The starting design is a nanobody (VHH) that the calculation cannot place reliably on its target, a DUF6482 family protein from Halopseudomonas. Nothing here is measured in a laboratory: structures and outcomes alike are computed.

Target sequence: MTLDELHKMASEGQIIELNVLSHEGSIYLVEAVLESRQEILKKEPGDKRPWTFRSFEEARRTLVEIPLETIDLIHHNVYDEIGPAGQSNAPKAPPMRLTYPLHT

Starting design: QVKLQQSGGGLVQPGGSLRLSCAASESTSPLNRMGWYRQAPGNQRELVATIASDGTTYYADSVKGRFTISRDNAKNTVYLQMNNLEPGDTAVYYCNLNLVTRDLEEEDYWGQGTQVTVSS

Computed backbone of the complex, before any changes:
Amino acid sequence: MTLDELHKMASEGQIIELNVLSHEGSIYLVEAVLESRQEILKKEPGDKRPWTFRSFEEARRTLVEIPLETIDLIHHNVYDEIGPAGQSNAPKAPPMRLTYPLHT
Amino acid sequence: QVKLQQSGGGLVQPGGSLRLSCAASESTSPLNRMGWYRQAPGNQRELVATIASDGTTYYADSVKGRFTISRDNAKNTVYLQMNNLEPGDTAVYYCNLNLVTRDLEEEDYWGQGTQVTVSS
Repeated sequence: MTLDELHKMASEGQIIELNVLSHEGSIYLVEAVLESRQEILKKEPGDKRPWTFRSFEEARRTLVEIPLETIDLIHHNVYDEIGPAGQSNAPKAPPMRLTYPLHT
Repeated sequence: QVKLQQSGGGLVQPGGSLRLSCAASESTSPLNRMGWYRQAPGNQRELVATIASDGTTYYADSVKGRFTISRDNAKNTVYLQMNNLEPGDTAVYYCNLNLVTRDLEEEDYWGQGTQVTVSS
């Protein structure tokens, strides 16, 4: 999904959730949840890798034209854990979800 | 590669209950979403419910108040409790897992499907 596609889908009321996913505190991704699928925001059509951002605010500014009221930050920290097979698969702490206005 | 093992389903009378389960074969990235979709013959696949890694849920309007999605992150398993079933709930139910890997690759997995039939 590109930014233009996200704008169109949001304008048509098809976006269930718009989330920023924190990857190890230094990389941020954008997730859009639709009725039929989840999609990750990509910079160009046909890109196989996510559009990455350096901060939550950079991601939010990039999305400023999207006609949605809120965006959620989902913070994950389990990627730092390098355990052998047989350690707990569950995160020690649950992910945190924080809701922000998309427009300021 | 992750595999999704579905269980549950079957034939039930109207007003009955069923519980669907779907287990992922291995621990996945915490950047994931699990869910349930259904498809009746001749129709497009439709969302039933999703659950984010933090436990946030979404339900289609047609199932709100009757269906409950839950997950057990320790077992990599998602559940769908279906109460007060109606003939319109008859479909093949598919488990879905969406995730982003540590290498920033998007992966999308589907279960094989399980038949749910609501008939008197």

Residues are numbered sequentially along each chain, not by an antibody convention. Each trial edits the template, the best design so far, in its binding loops (CDR1, CDR2 and CDR3).

## Trial 1: Position 29

The edit puts threonine in place of Ser29 in CDR1, which has no assignable contacts. It is predicted to make little difference. Thr29 finds no consistent partner on the target, and the starting design remains the template.

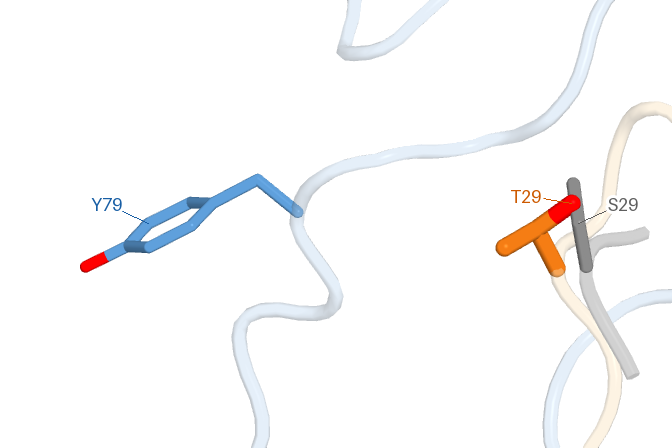
Threonine (orange) in place of Ser29 (gray), with target Tyr79 (blue). Only one of the repeated predictions is pictured each time, with dashes for its possible hydrogen bonds; the description keeps to bonds found in a majority of the models.

## Trial 2: Positions 33 and 105

Tyrosine goes in place of Arg33 in CDR1, and aspartate in place of Glu105 in CDR3, both without known partners. The calculation disfavors the pair, which is dropped. The binder's placement stays uncertain, so contacts cannot explain why.

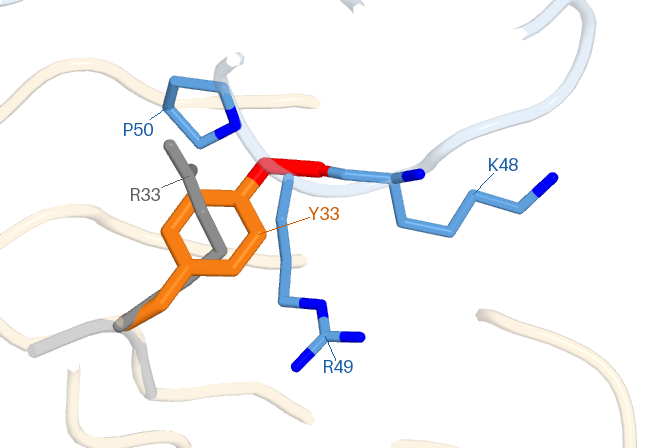
Tyrosine in place of Arg33, with the old binder laid onto the new pose and target Lys48, Arg49 and Pro50 drawn.

## Trial 3: Position 106

Isoleucine goes in place of Glu106 in CDR3, again without established contacts. Predicted affinity is far higher, and this variant becomes the template.

The binder now has a defined position. Ile106 nestles against target Ile40, Lys42, Lys48, Arg49 and Pro50, and forms a backbone-to-backbone hydrogen bond with Lys48. Although this patch is positively charged, its lysines and arginine have long hydrocarbon stems. Together with Ile40 and Pro50, these probably offer a nonpolar seat that suits isoleucine better than glutamate.

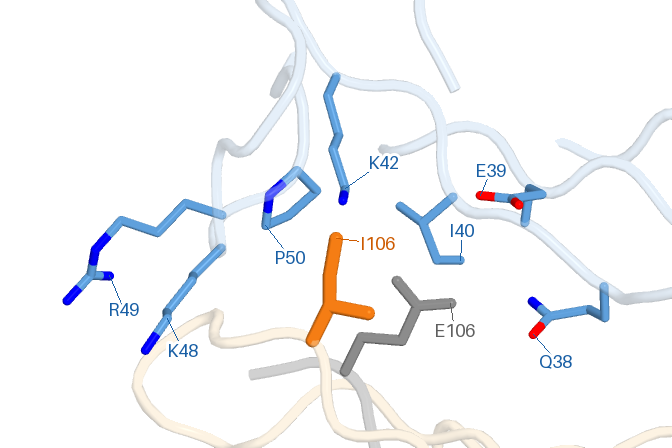
Isoleucine in place of Glu106, with target Ile40, Lys42, Lys48, Arg49 and Pro50.

## Trial 4: Position 31

Proline goes in place of Leu31, a CDR1 residue resting on target His23. The edit is predicted to be damaging and is discarded.

Pro31 meets target Leu21 and His23, and binder Val100 and Thr101 gain backbone hydrogen bonds to His23. However, binder Asp54 stops packing against target Arg97, and binder Asn98 loses its hydrogen bond to target Gln38. Rigid proline may shift the loops at a net cost.

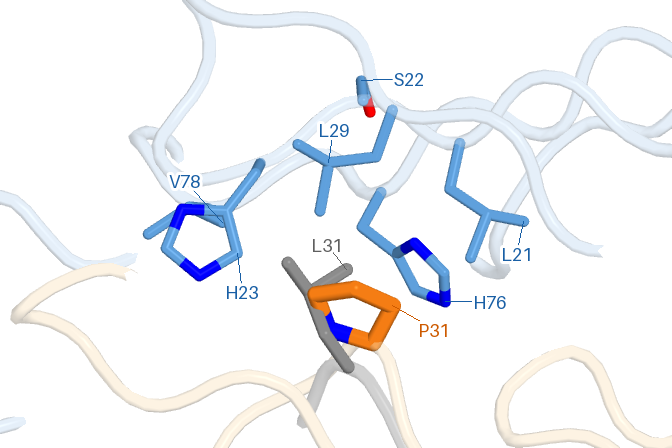
Proline in place of Leu31, with target Leu21, His23 and His76.

## Trial 5: Position 54

The edit is proline in place of Asp54 in CDR2. The aspartate lies against target Ile74, Pro95 and Arg97, forming a salt bridge with the arginine. Predicted affinity is much lower, so Asp54 stays. The variant has no reliable placement, plausibly because proline removes the charge pairing and also constrains the backbone.

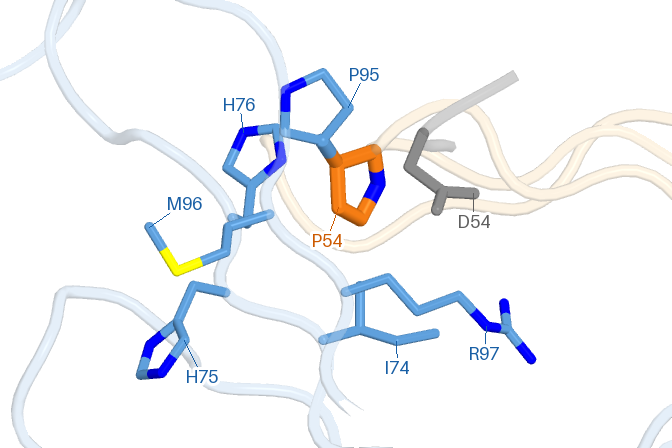
Proline in place of Asp54, with target Ile74, His76, Pro95 and Arg97.

## Trial 6: Positions 53 and 54

Glycine goes in place of Ser53, which grazes target Ile74, His76 and Pro95, and lysine in place of Asp54, the partner of target Arg97. The calculation strongly disfavors the pair, and the template stands.

A defined pose is again lost. Lysine would bring positive charge toward the arginine, while glycine may loosen the loop, but their effects cannot be separated.

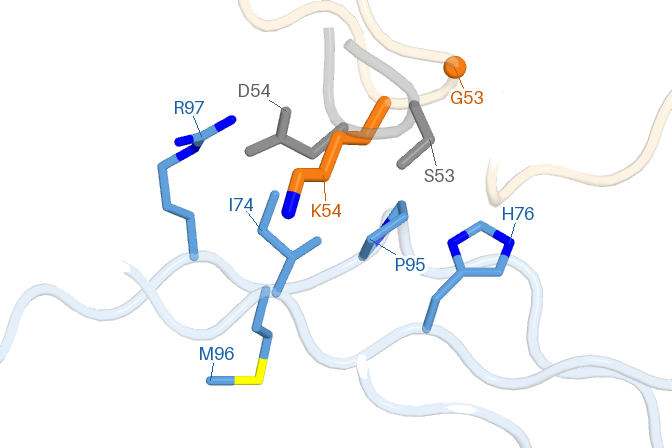
Glycine and lysine in place of Ser53 and Asp54, laid onto the earlier design's pose, with target Ile74, His76, Pro95 and Arg97.

## Trial 7: Positions 30 and 102

Serine goes in place of both Pro30 in CDR1 and Arg102 in CDR3. The proline brushes target His76 and Val78, and the arginine brushes target His23, Val78 and Tyr79. Predicted affinity is about the same, and neither edit is kept.

Ser30 hydrogen-bonds to target Asn77, while Ser102 has no lasting contact. Target Gln38 gains a backbone hydrogen bond with binder Arg33 but loses its bond with Asn98. Binder Asp54 and Leu104 also lose packing against target Arg97 and His23, respectively. Gains and losses may cancel.

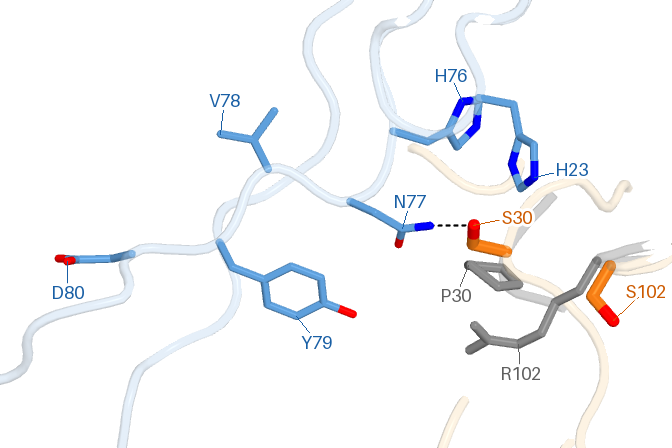
Serines in place of Pro30 and Arg102, with target His23, His76, Asn77, Val78 and Tyr79.

## Trial 8: Position 102

Glutamine goes in place of the lightly engaged Arg102. The calculation is essentially indifferent, leaving the template unchanged. Gln102 holds no steady contact, and binder Asn96 takes over from Asn98 in bonding to target Gln38. The side chain at 102 appears to contribute little.

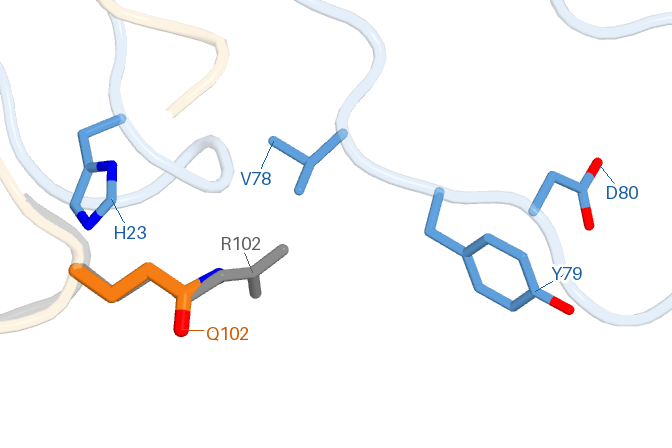
Glutamine in place of Arg102, with target His23, Val78 and Tyr79.

## Trial 9: Positions 50 and 98

Isoleucine goes in place of Thr50, a CDR2 residue without a regular target partner. Glutamine goes in place of Asn98 in CDR3, which touches and hydrogen-bonds to target Gln38. Together they are predicted to be severely damaging, and both are dropped.

The binder can no longer be placed with confidence. Isoleucine might disturb CDR2, or glutamine might misplace the bonding amide, but neither is tested alone.

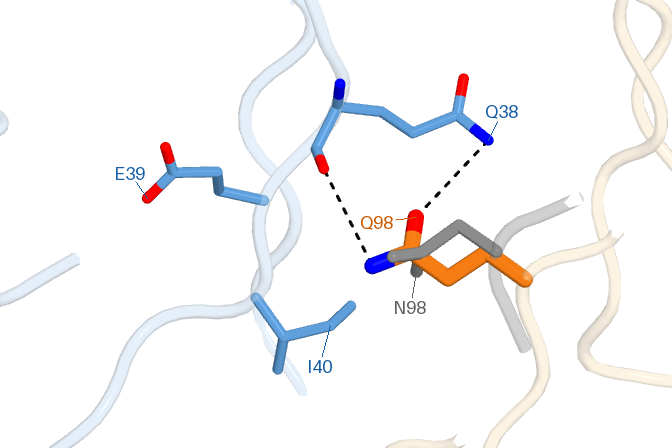
Glutamine in place of Asn98, with target Gln38, Glu39 and Ile40.

## Trial 10: Position 58

Arginine goes in place of Tyr58, a CDR2 residue lying against target Ile16. The edit is favored by the calculation and joins Ile106 in the template.

Arg58 makes only light contact with target Ile16, Glu17 and Val33. Binder Leu47 replaces Tyr37 against target Ser36, while binder Arg33 loses its salt bridge to target Glu17 and its packing against Val33. Attraction between Arg58 and Glu17 may help, but the contacts do not clearly explain the gain.

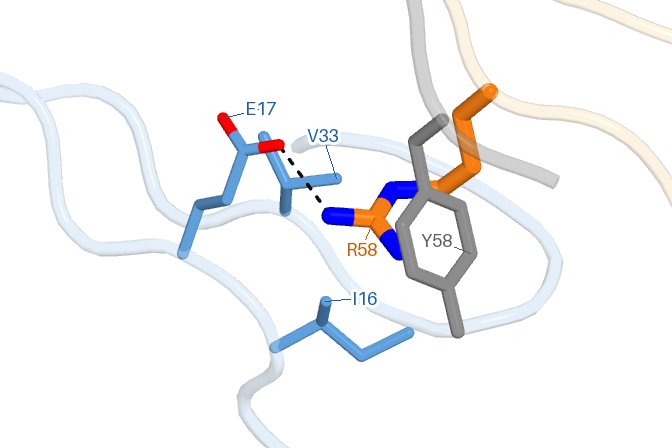
Arginine in place of Tyr58, with target Ile16, Glu17 and Val33.

## Trial 11: Position 103

Glutamate goes in place of Asp103 in CDR3, which has a backbone hydrogen bond to target Arg49. The edit is predicted to be tolerated without benefit and is not kept. The bond persists, as is reasonable for an interaction that should depend little on side-chain length.

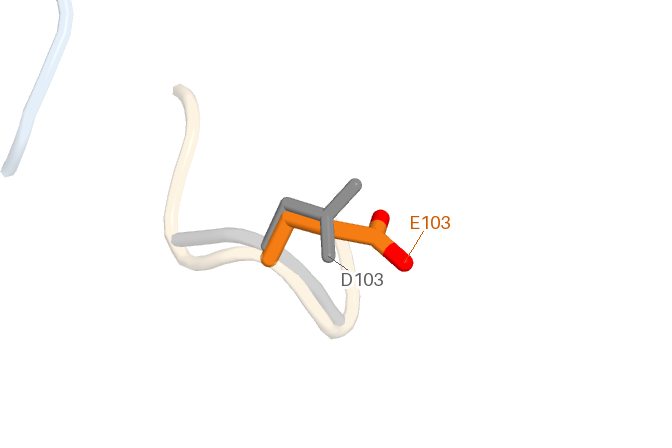
Glutamate in place of Asp103, with no target residue close enough to draw.

## Trial 12: Position 52

Valine goes in place of Ala52, a CDR2 residue that just reaches target Arg97. Predicted affinity is far lower, and alanine is retained. The variant has no dependable pose to inspect, but branched valine may crowd the loop that presents Asp54 to the target.

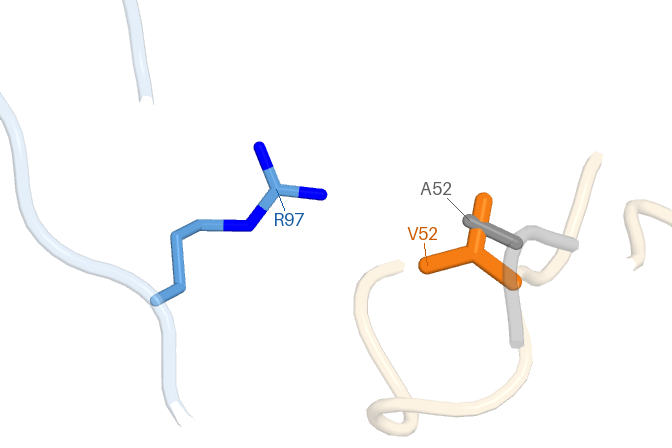
Valine in place of Ala52, with target Arg97.

## Trial 13: Position 104

Glycine goes in place of Leu104 in CDR3, which sits against target Ile27 and Pro50. The edit is heavily disfavored by the calculation and is set aside.

Gly104 only skims target Leu29 and Pro50, and binder Val100 loses its packing against target Ile40. Removing the side chain probably both uncovers a nonpolar surface and slackens the loop.

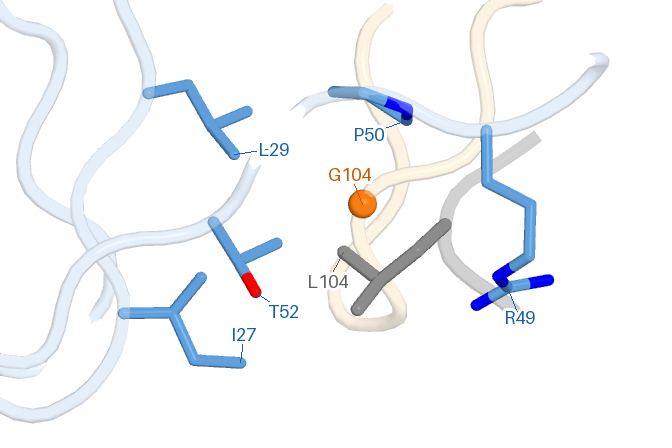
Glycine in place of Leu104, with target Ile27, Leu29 and Pro50.

## Trial 14: Position 54

Isoleucine goes in place of Asp54, which still contacts target Ile74 and Pro95 and pairs with Arg97. This edit is predicted to be highly damaging, so the template keeps aspartate.

Ile54 rests on target His76 and Pro95, but the salt bridge is gone, along with binder Thr56's hydrogen bond and packing to Arg97. Binder Leu104 gains contact with target His23, and binder Arg33 is no longer near the like-charged Arg97, yet these changes evidently do not compensate. Proline, lysine and isoleucine all remove the negative charge at 54, the likeliest common cause.

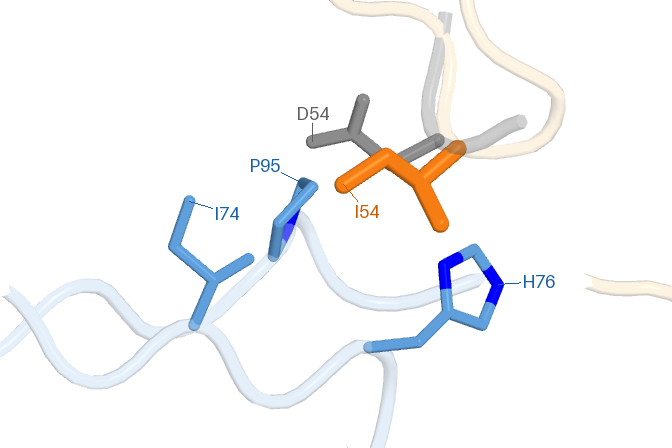
Isoleucine in place of Asp54, with the old binder laid onto the new pose and target Ile74, His76 and Pro95 drawn.

## Trial 15: Positions 98 and 105

Histidine goes in place of Asn98, which hydrogen-bonds to target Gln38, and tyrosine in place of Glu105, which forms a salt bridge with target Arg49. Predicted affinity is higher, and both edits enter the template.

His98 packs against Gln38, while Tyr105 lies along target Lys48 and Arg49 and hydrogen-bonds to the latter. Broader packing may repay the lost salt bridge, although neither edit can be credited alone.

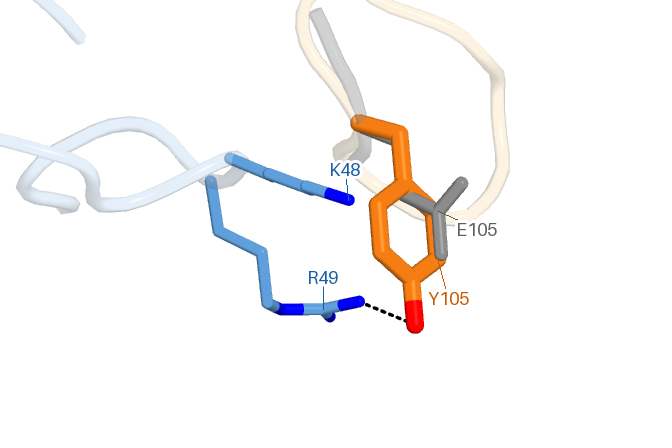
Tyrosine in place of Glu105, with target Lys48 and Arg49.

## Trial 16: Position 103

Asparagine goes in place of Asp103, still linked to target Arg49 by a backbone hydrogen bond. The calculation finds little difference, and the template is unchanged. The bond survives, and binder Asp54 gains packing against target Pro95. Negative charge at 103 therefore seems dispensable.

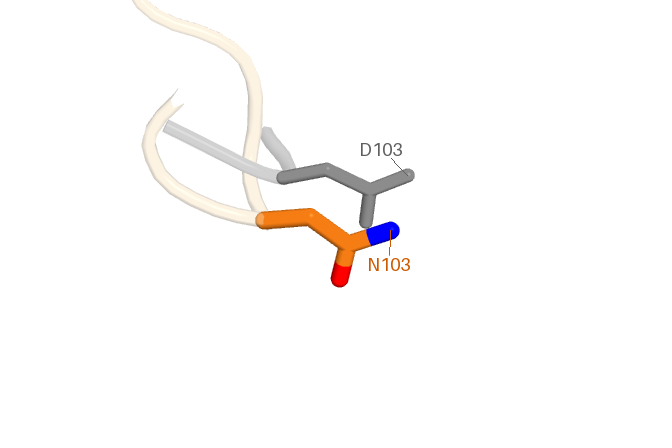
Asparagine in place of Asp103, with no target residue near enough to show.

## Trial 17: Position 105

Tryptophan goes in place of Tyr105, which covers target Lys48 and Arg49 and hydrogen-bonds to Arg49. The edit is predicted to be roughly neutral, so tyrosine stays.

Trp105 keeps the packing without the hydrogen bond, and binder Asp54 again picks up target Pro95. This suggests that an aromatic surface matters more here than the hydroxyl group.

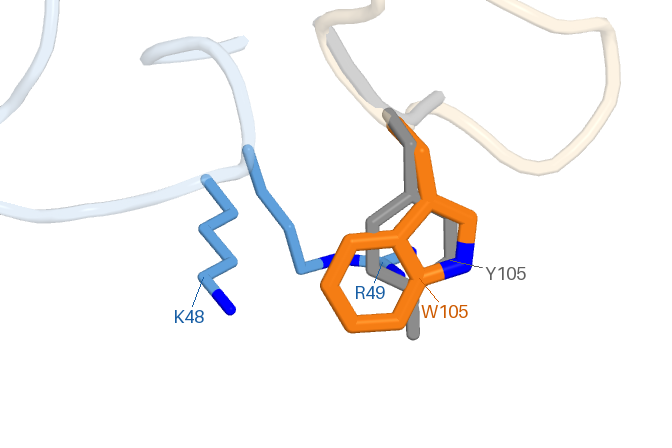
Tryptophan in place of Tyr105, with target Lys48 and Arg49.

## What the target asks of a binder

The best design overall carries Arg58, His98, Tyr105 and Ile106. Its interface is modelled with confidence, and the calculation favors it far above the starting design.

Final design: QVKLQQSGGGLVQPGGSLRLSCAASESTSPLNRMGWYRQAPGNQRELVATIASDGTTRYADSVKGRFTISRDNAKNTVYLQMNNLEPGDTAVYYCNLHLVTRDLYIEDYWGQGTQVTVSS

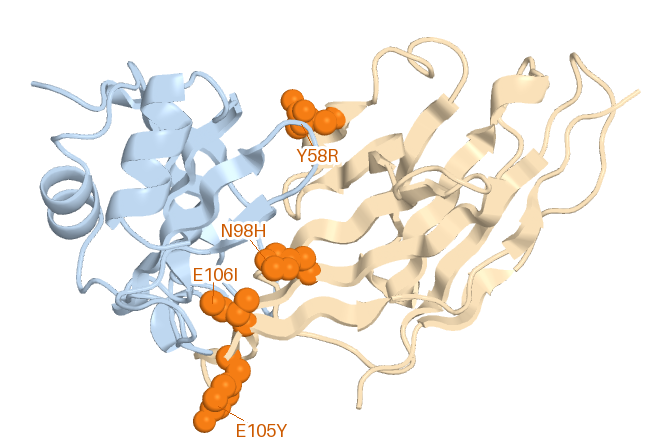
The final complex, with the target pale blue, the binder pale orange and the side chains that differ from the start as orange spheres.

The predictions favor a CDR3 that lays nonpolar side chains over target Ile40 and the loop containing Lys48, Arg49 and Pro50. Binder Ile106 and Leu104 have the strongest support, and Val100 adds packing against target Leu29 and Ile40. Tyrosine at binder position 105 is favored together with histidine at 98, and tryptophan at 105 serves about equally.

In CDR2, they favor aspartate at 54 to pair with target Arg97, assisted by hydrogen bonds from binder Thr56 to that arginine and from binder Ser53 to target His76. Small alanine is preferred to valine at 52, and arginine to tyrosine at 58. Binder positions 102 and 103 tolerate the polar replacements tried.

The predictions argue against removing the charge at binder position 54, adding bulk at 52, stripping the side chain from 104 or placing proline at 31. They also disfavor Ile50 combined with Gln98, and Tyr33 combined with Asp105.